Engineer: The target is the transcriptional regulator MraZ from Parvibacter caecicola: MEETQATEPQEERAKEPVNLYGEYPYKVDGKGRVGLPAAFRRVLSKDLLIVPDLKQDCVLVFEKADYDKWCESMFVQRFGGYESNNKMHIDLHRQMRARARAAEVDASGRIMIPGDMRGKCDIDKDVVLVGNGDRFEIWDAKRYQQVAEEADLSIFLV

The starting minibinder is: GLSFREQLELILEKALASDSEDELVGYKDAATYVAVNGDYDYEVWSETYDKILEKIAEVEAAQ

The predicted pose of the binder on its target:
Amino acid sequence: MEETQATEPQEERAKEPVNLYGEYPYKVDGKGRVGLPAAFRRVLSKDLLIVPDLKQDCVLVFEKADYDKWCESMFVQRFGGYESNNKMHIDLHRQMRARARAAEVDASGRIMIPGDMRGKCDIDKDVVLVGNGDRFEIWDAKRYQQVAEEADLSIFLV
Amino acid sequence: GLSFREQLELILEKALASDSEDELVGYKDAATYVAVNGDYDYEVWSETYDKILEKIAEVEAAQ
Repeated sequence: MEETQATEPQEERAKEPVNLYGEYPYKVDGKGRVGLPAAFRRVLSKDLLIVPDLKQDCVLVFEKADYDKWCESMFVQRFGGYESNNKMHIDLHRQMRARARAAEVDASGRIMIPGDMRGKCDIDKDVVLVGNGDRFEIWDAKRYQQVAEEADLSIFLV
Repeated sequence: GLSFREQLELILEKALASDSEDELVGYKDAATYVAVNGDYDYEVWSETYDKILEKIAEVEAAQ
């Protein structure tokens, strides 16, 4: 029986929290791909999840662990937590995971936006990638302009 | 220093001379970098970006 050397488990290092900022204009190419700015690629894994937001206003892109945290936060906010023996919670949890898809960043720093998600979110060729903390968002450029103009930051002045 | 248009014209000139997909994607990203950090003009940026995307498609089709 070979004795295995117990390597010190590499402490699963608490990965630095992903914290994304900024607006970046891009275009969706003929294959449905969009590039990621260097600022995002520097901190993100190449293995991401892509999902329409709940209102289908934009597409969200997360690392898997951050998507899991975000989903849990929705259960906490709405229900005080996830109850694994509650049928409604189980059904919602399944659906939130089922609607997310793998999005791999290719060697050139691009990801595919599924055509059905572009349809749901009314994304045409011109997009804006928007860093928003633990995720970035992909918006149709025209829709984003409207949403950004409607956001009233002066509410923080009062 | 170069104007926004001049920077994009230079990027496009280099992109059209390249047959490397990696370089072309880099020039496309550079166009976005200039847009974020300069006096953004959508028409100039969009035209440049579209021509680079067209060149990428040509290079990919030739592979």

Analyst: All structures and binding outcomes here are computed predictions, not measurements.

Engineer: The first candidate swaps binder Ser46 to Arg. The serine hydrogen-bonds to target Lys27. Does this variant hold on more tightly?

Analyst: Seemingly not; its predicted grip loosens sharply, and no reliable pose emerges. A long, positive arginine probably fits poorly beside that lysine.

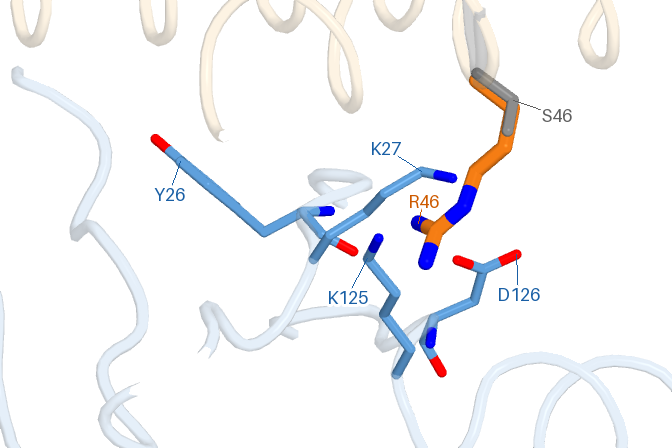
Ser46 to Arg is overlaid on the baseline pose, with the old side chain gray, the new one orange, and target residues including Lys27 and Lys125 blue. The close-ups each come from a single predicted structure, whose polar contacts are dashed; the text counts only contacts that most of the models share.

Engineer: Binder Tyr49 lies against target Tyr26 and Lys27, bonding to the latter's backbone, while binder Glu60 forms salt bridges with target Lys31, Arg33 and Arg110. Good or bad for binding: Tyr49 to Glu with Glu60 to Tyr?

Analyst: Very bad, as modelled, with no dependable pose. Lost aromatic packing, lost charge pairing or both could be responsible.

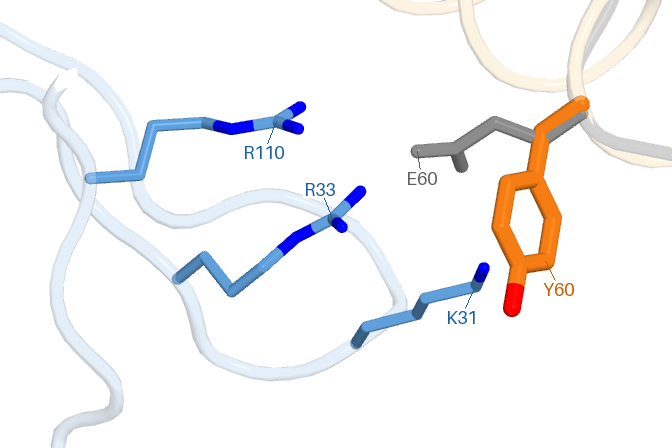
Glu60 to Tyr is overlaid on the baseline pose near target Lys31, Arg33 and Arg110.

Engineer: Binder Trp45 rests on target Pro25, Tyr26 and Lys27. Evaluate Trp45 to Phe: better, worse or equivalent?

Analyst: A far worse predicted binder, whose placement is uncertain. The smaller ring likely covers too little of this strand.

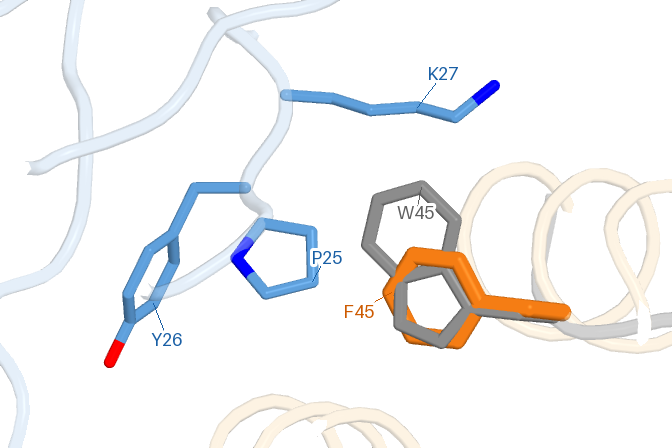
Trp45 to Phe is overlaid on the baseline pose beside target Pro25, Tyr26 and Lys27.

Engineer: Binder Val25 sits against target Ser108 and Arg110. Does Val25 to Ile leave affinity intact?

Analyst: Predicted affinity actually increases, making this the baseline. Isoleucine touches the same residues, perhaps more snugly, although binder Asp22 loses its hydrogen bond to target Ser108.

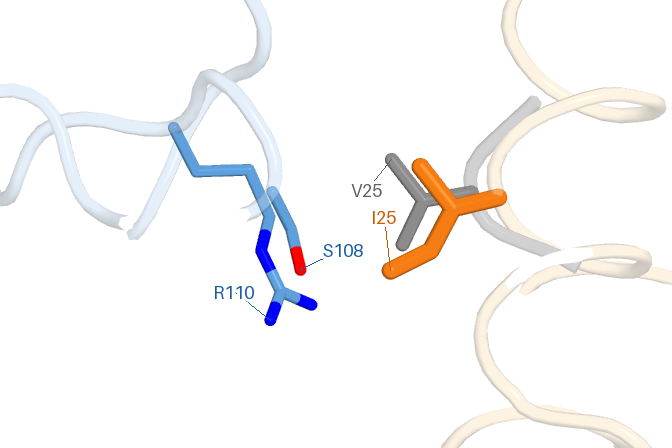
Val25 to Ile is shown with target Ser108 and Arg110.

Engineer: Binder Thr32 contacts target Tyr24, Pro25 and Tyr26, hydrogen-bonding to the proline's backbone, and binder Trp45 covers the same strand. Does Thr32 to Met with Trp45 to Phe tighten the hold?

Analyst: Seemingly not; the modelled hold is far weaker, with no clear pose. The phenylalanine is already damaging alone, so methionine's share is unknown.

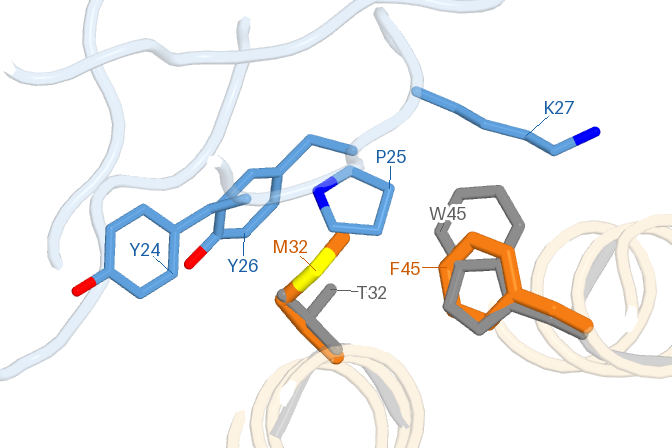
Thr32 to Met and Trp45 to Phe are overlaid on the baseline pose along target Tyr24 through Lys27.

Engineer: Binder Tyr42, in helix 3, touches and hydrogen-bonds to target Asp126. Is Tyr42 to Phe good or bad?

Analyst: Bad, by a large predicted margin. The ring still meets Asp126, but the bond is gone, and binder Ile25 loses contact with target Ser108. The hydroxyl appears to be an important anchor.

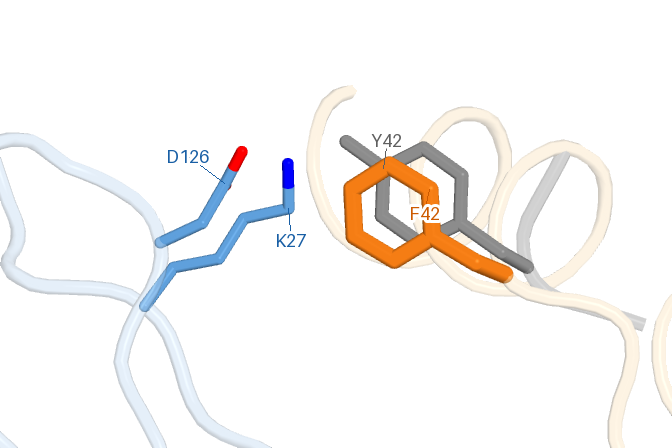
Tyr42 to Phe is shown with target Lys27 and Asp126.

Engineer: Binder Asp50 leans on target Lys27 and forms salt bridges with both it and Lys125. How does Asp50 to Glu rate?

Analyst: As a much worse binder, in the prediction. Glutamate keeps Lys27, which binder Leu53 now also touches, but loses Lys125. The extra length probably misplaces the charge for bridging both lysines.

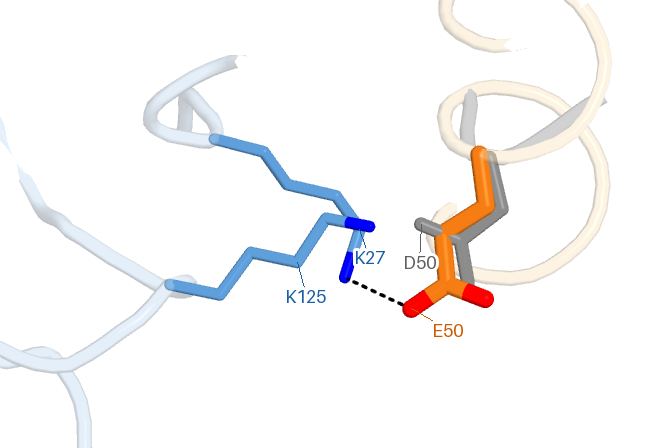
Asp50 to Glu is shown with target Lys27 and Lys125.

Engineer: Back to binder Thr32, nestled against target Tyr24 through Tyr26. Does affinity survive Thr32 to Tyr?

Analyst: No, computed affinity drops steeply, leaving no trustworthy pose. A bulky ring probably crowds the strand and gives up threonine's bond to the backbone.

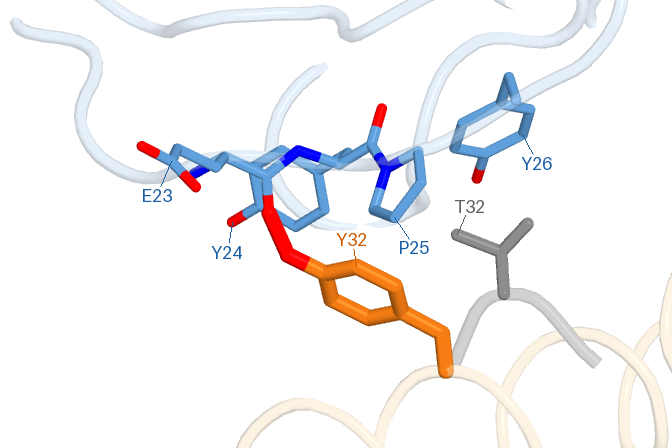
Thr32 to Tyr is shown with target Glu23 through Tyr26.

Engineer: Neither binder Ser20, in a loop, nor Ala57, in helix 3, has a lasting target contact. Does Ser20 to Asp with Ala57 to Glu grip more tightly?

Analyst: Seemingly not; the predicted grip stays similar, and the baseline stands. Asp20 finds no steady partner, while Glu57 hydrogen-bonds to the backbone of target Gly30.

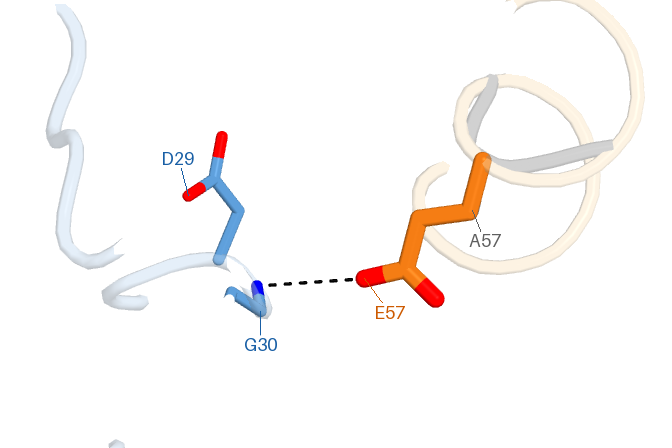
Ala57 to Glu is shown with target Asp29 and Gly30.

Engineer: And Ala57 to Glu alone, good or bad?

Analyst: Neither, as modelled, so it is not kept. The bond to target Gly30 forms again, but may only repay the cost of taking glutamate out of water.

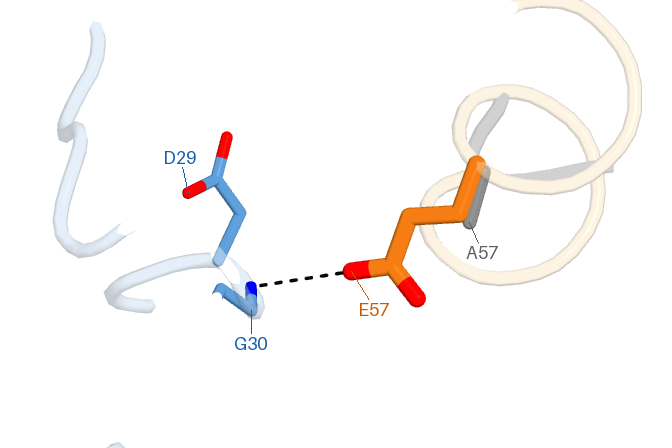
The single swap Ala57 to Glu appears beside target Asp29 and Gly30.

Engineer: Binder Ile25 meets target Ser108 and Arg110, and binder Tyr49 meets target Tyr26 and Lys27. Evaluate Ile25 to Phe with Tyr49 to Lys.

Analyst: A far worse predicted binder, without a settled pose. Phenylalanine may be too bulky, or lysine may be repelled by Lys27; this candidate cannot separate the two.

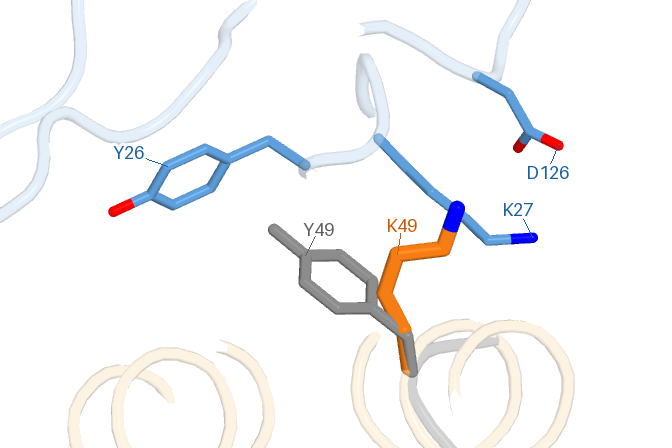
Tyr49 to Lys is overlaid on the baseline pose near target Tyr26, Lys27 and Asp126.

Engineer: Binder Lys28, in helix 2, only grazes target Tyr26 and Gly35. Does Lys28 to Leu leave affinity intact?

Analyst: Expected affinity actually rises, and this becomes the baseline. Leucine makes no consistent target contact, but binder Asp22 regains its bond to target Ser108, and binder Asp29 gains one to target Tyr26. The benefit may be indirect, from a steadier helix or less positive charge near a basic surface.

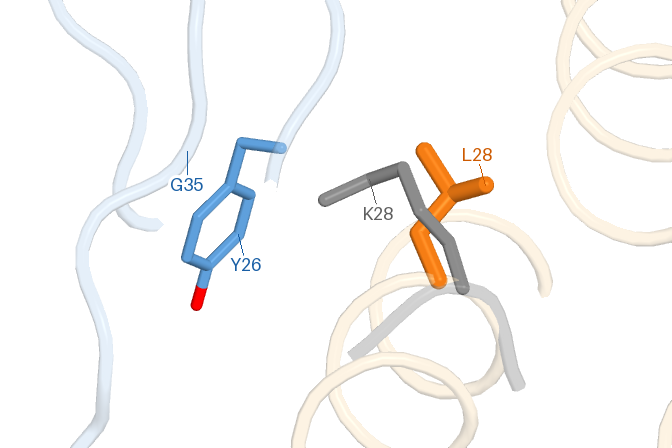
Lys28 to Leu is shown with target Tyr26 and Gly35.

Engineer: Binder Ser20 still has no regular target partner. Does Ser20 to Asp alone tighten the hold?

Analyst: Seemingly not; the computed hold is similar, so the baseline stays. Aspartate has no partner either, and binder Ile25 slips off target Ser108.

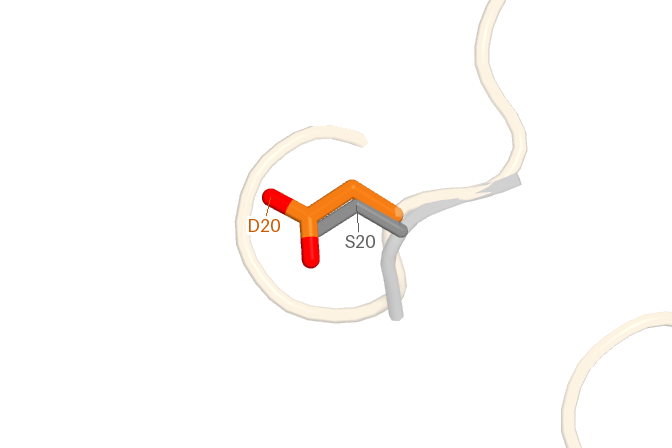
Ser20 to Asp is shown with no target residue near enough to draw.

Engineer: Good or bad: that same loop swap, Ser20 to Asp, with Ile25 to Val, where isoleucine touches target Ser108 and Arg110?

Analyst: Good, by prediction, and both swaps enter the baseline. Valine touches the same pair, and Asp20 remains unengaged. Since Asp20 alone changes little, valine seems to help here, despite isoleucine's earlier advantage. The preference may depend on Leu28 or Asp20; the contacts do not explain the reversal.

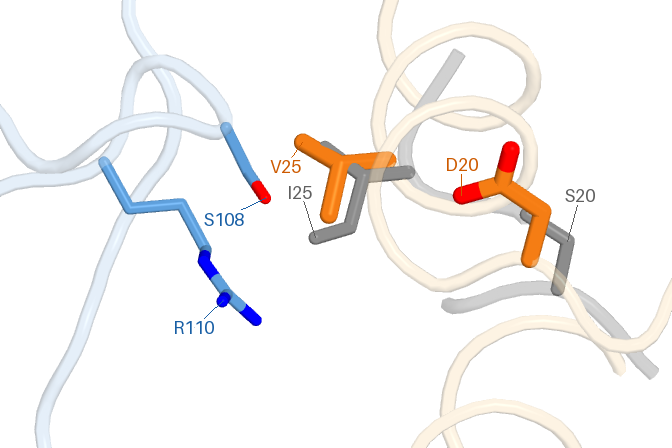
Ile25 to Val and Ser20 to Asp are shown with target Ser108 and Arg110.

Engineer: Binder Ala35 just brushes target Pro25. Is Ala35 to Tyr better, worse or equivalent?

Analyst: Worse, as predicted. Tyrosine settles against Pro25 and binder Leu53 reaches target Lys27, but binder Tyr42 loses both its bond and its packing with target Asp126. The new ring may displace that anchor.

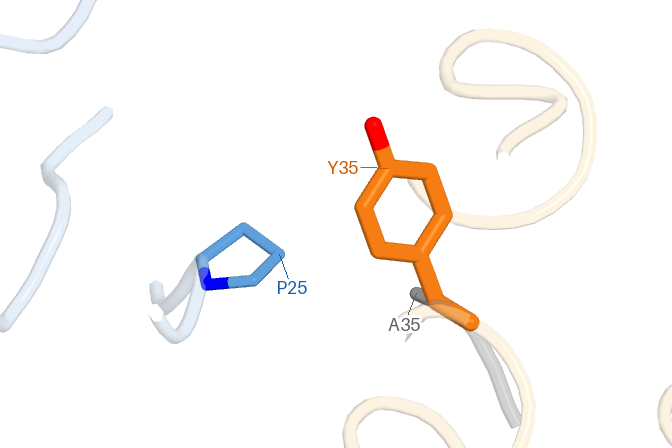
Ala35 to Tyr is shown with target Pro25.

Engineer: Binder Val25 contacts target Ser108 and Arg110, while binder Asp50 bridges target Lys27 and Lys125. Does Val25 to Asp with Asp50 to Gln preserve affinity?

Analyst: No, predicted affinity falls heavily, and no convincing pose remains. One swap removes a nonpolar side chain and the other a paired charge, so either could be the cause.

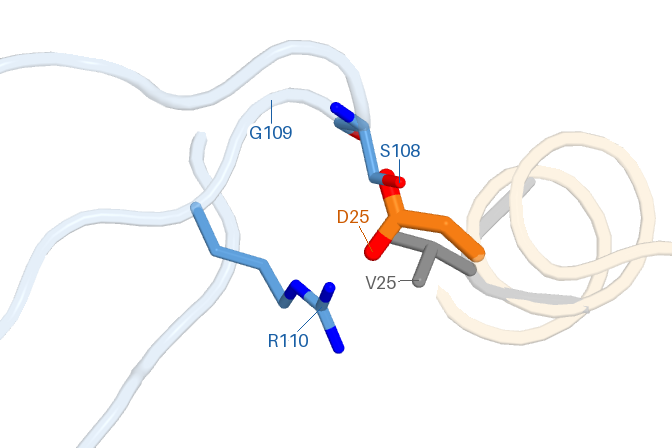
Val25 to Asp is overlaid on the baseline pose near target Ser108, Gly109 and Arg110.

Engineer: Binder Asp22 hydrogen-bonds to target Ser108, and binder Leu53 skims target Lys27, Asp29 and Lys125. Does Asp22 to Asn with Leu53 to Ala hold on more tightly?

Analyst: Seemingly not; the modelled grip loosens greatly. The pose shifts, and neither new residue keeps a target contact. The lost bond, leucine's lost bulk or both may matter.

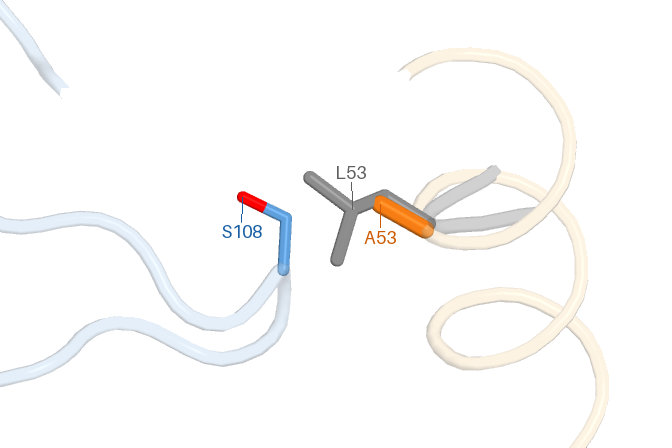
Leu53 to Ala is shown with target Ser108, the old binder laid onto the new pose.

Engineer: Which design comes out best overall?

Analyst: The one carrying Ser20 to Asp and Lys28 to Leu, with Val25 restored. It is predicted to bind far better than the start, with a confidently modelled interface.

Its sequence is: GLSFREQLELILEKALASDDEDELVGYLDAATYVAVNGDYDYEVWSETYDKILEKIAEVEAAQ

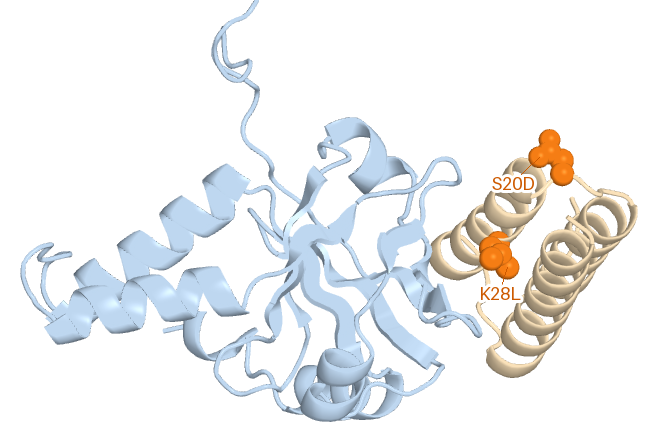
The final complex shows the target in pale blue, the binder in pale orange, and side chains that differ from the start as orange spheres.

Engineer: What does this target want from a binder?

Analyst: The predictions favor covering the target strand from Tyr24 to Lys27 with a small, hydrogen-bonding Thr32 and a broad Trp45, supported by binder Val36, Tyr40 and Tyr49. Binder Tyr42 should keep its hydroxyl for target Asp126, and a small, polar Ser46 suits target Lys27.

They also favor binder acids facing the target's basic residues: a short Asp50 for Lys27 and Lys125, Asp29 for Arg41, Glu21 for Arg110, and Glu60 for Lys31, Arg33 and Arg110. Of these, only Asp50 is swapped on its own. Binder Asp22 adds a bond to target Ser108, position 25 suits valine or isoleucine depending on context, and position 28 does better with leucine than lysine.

On the binder, the predictions argue against large rings at 32 or 35, a smaller ring at 45, a long positive side chain at 46 and a longer acid at 50.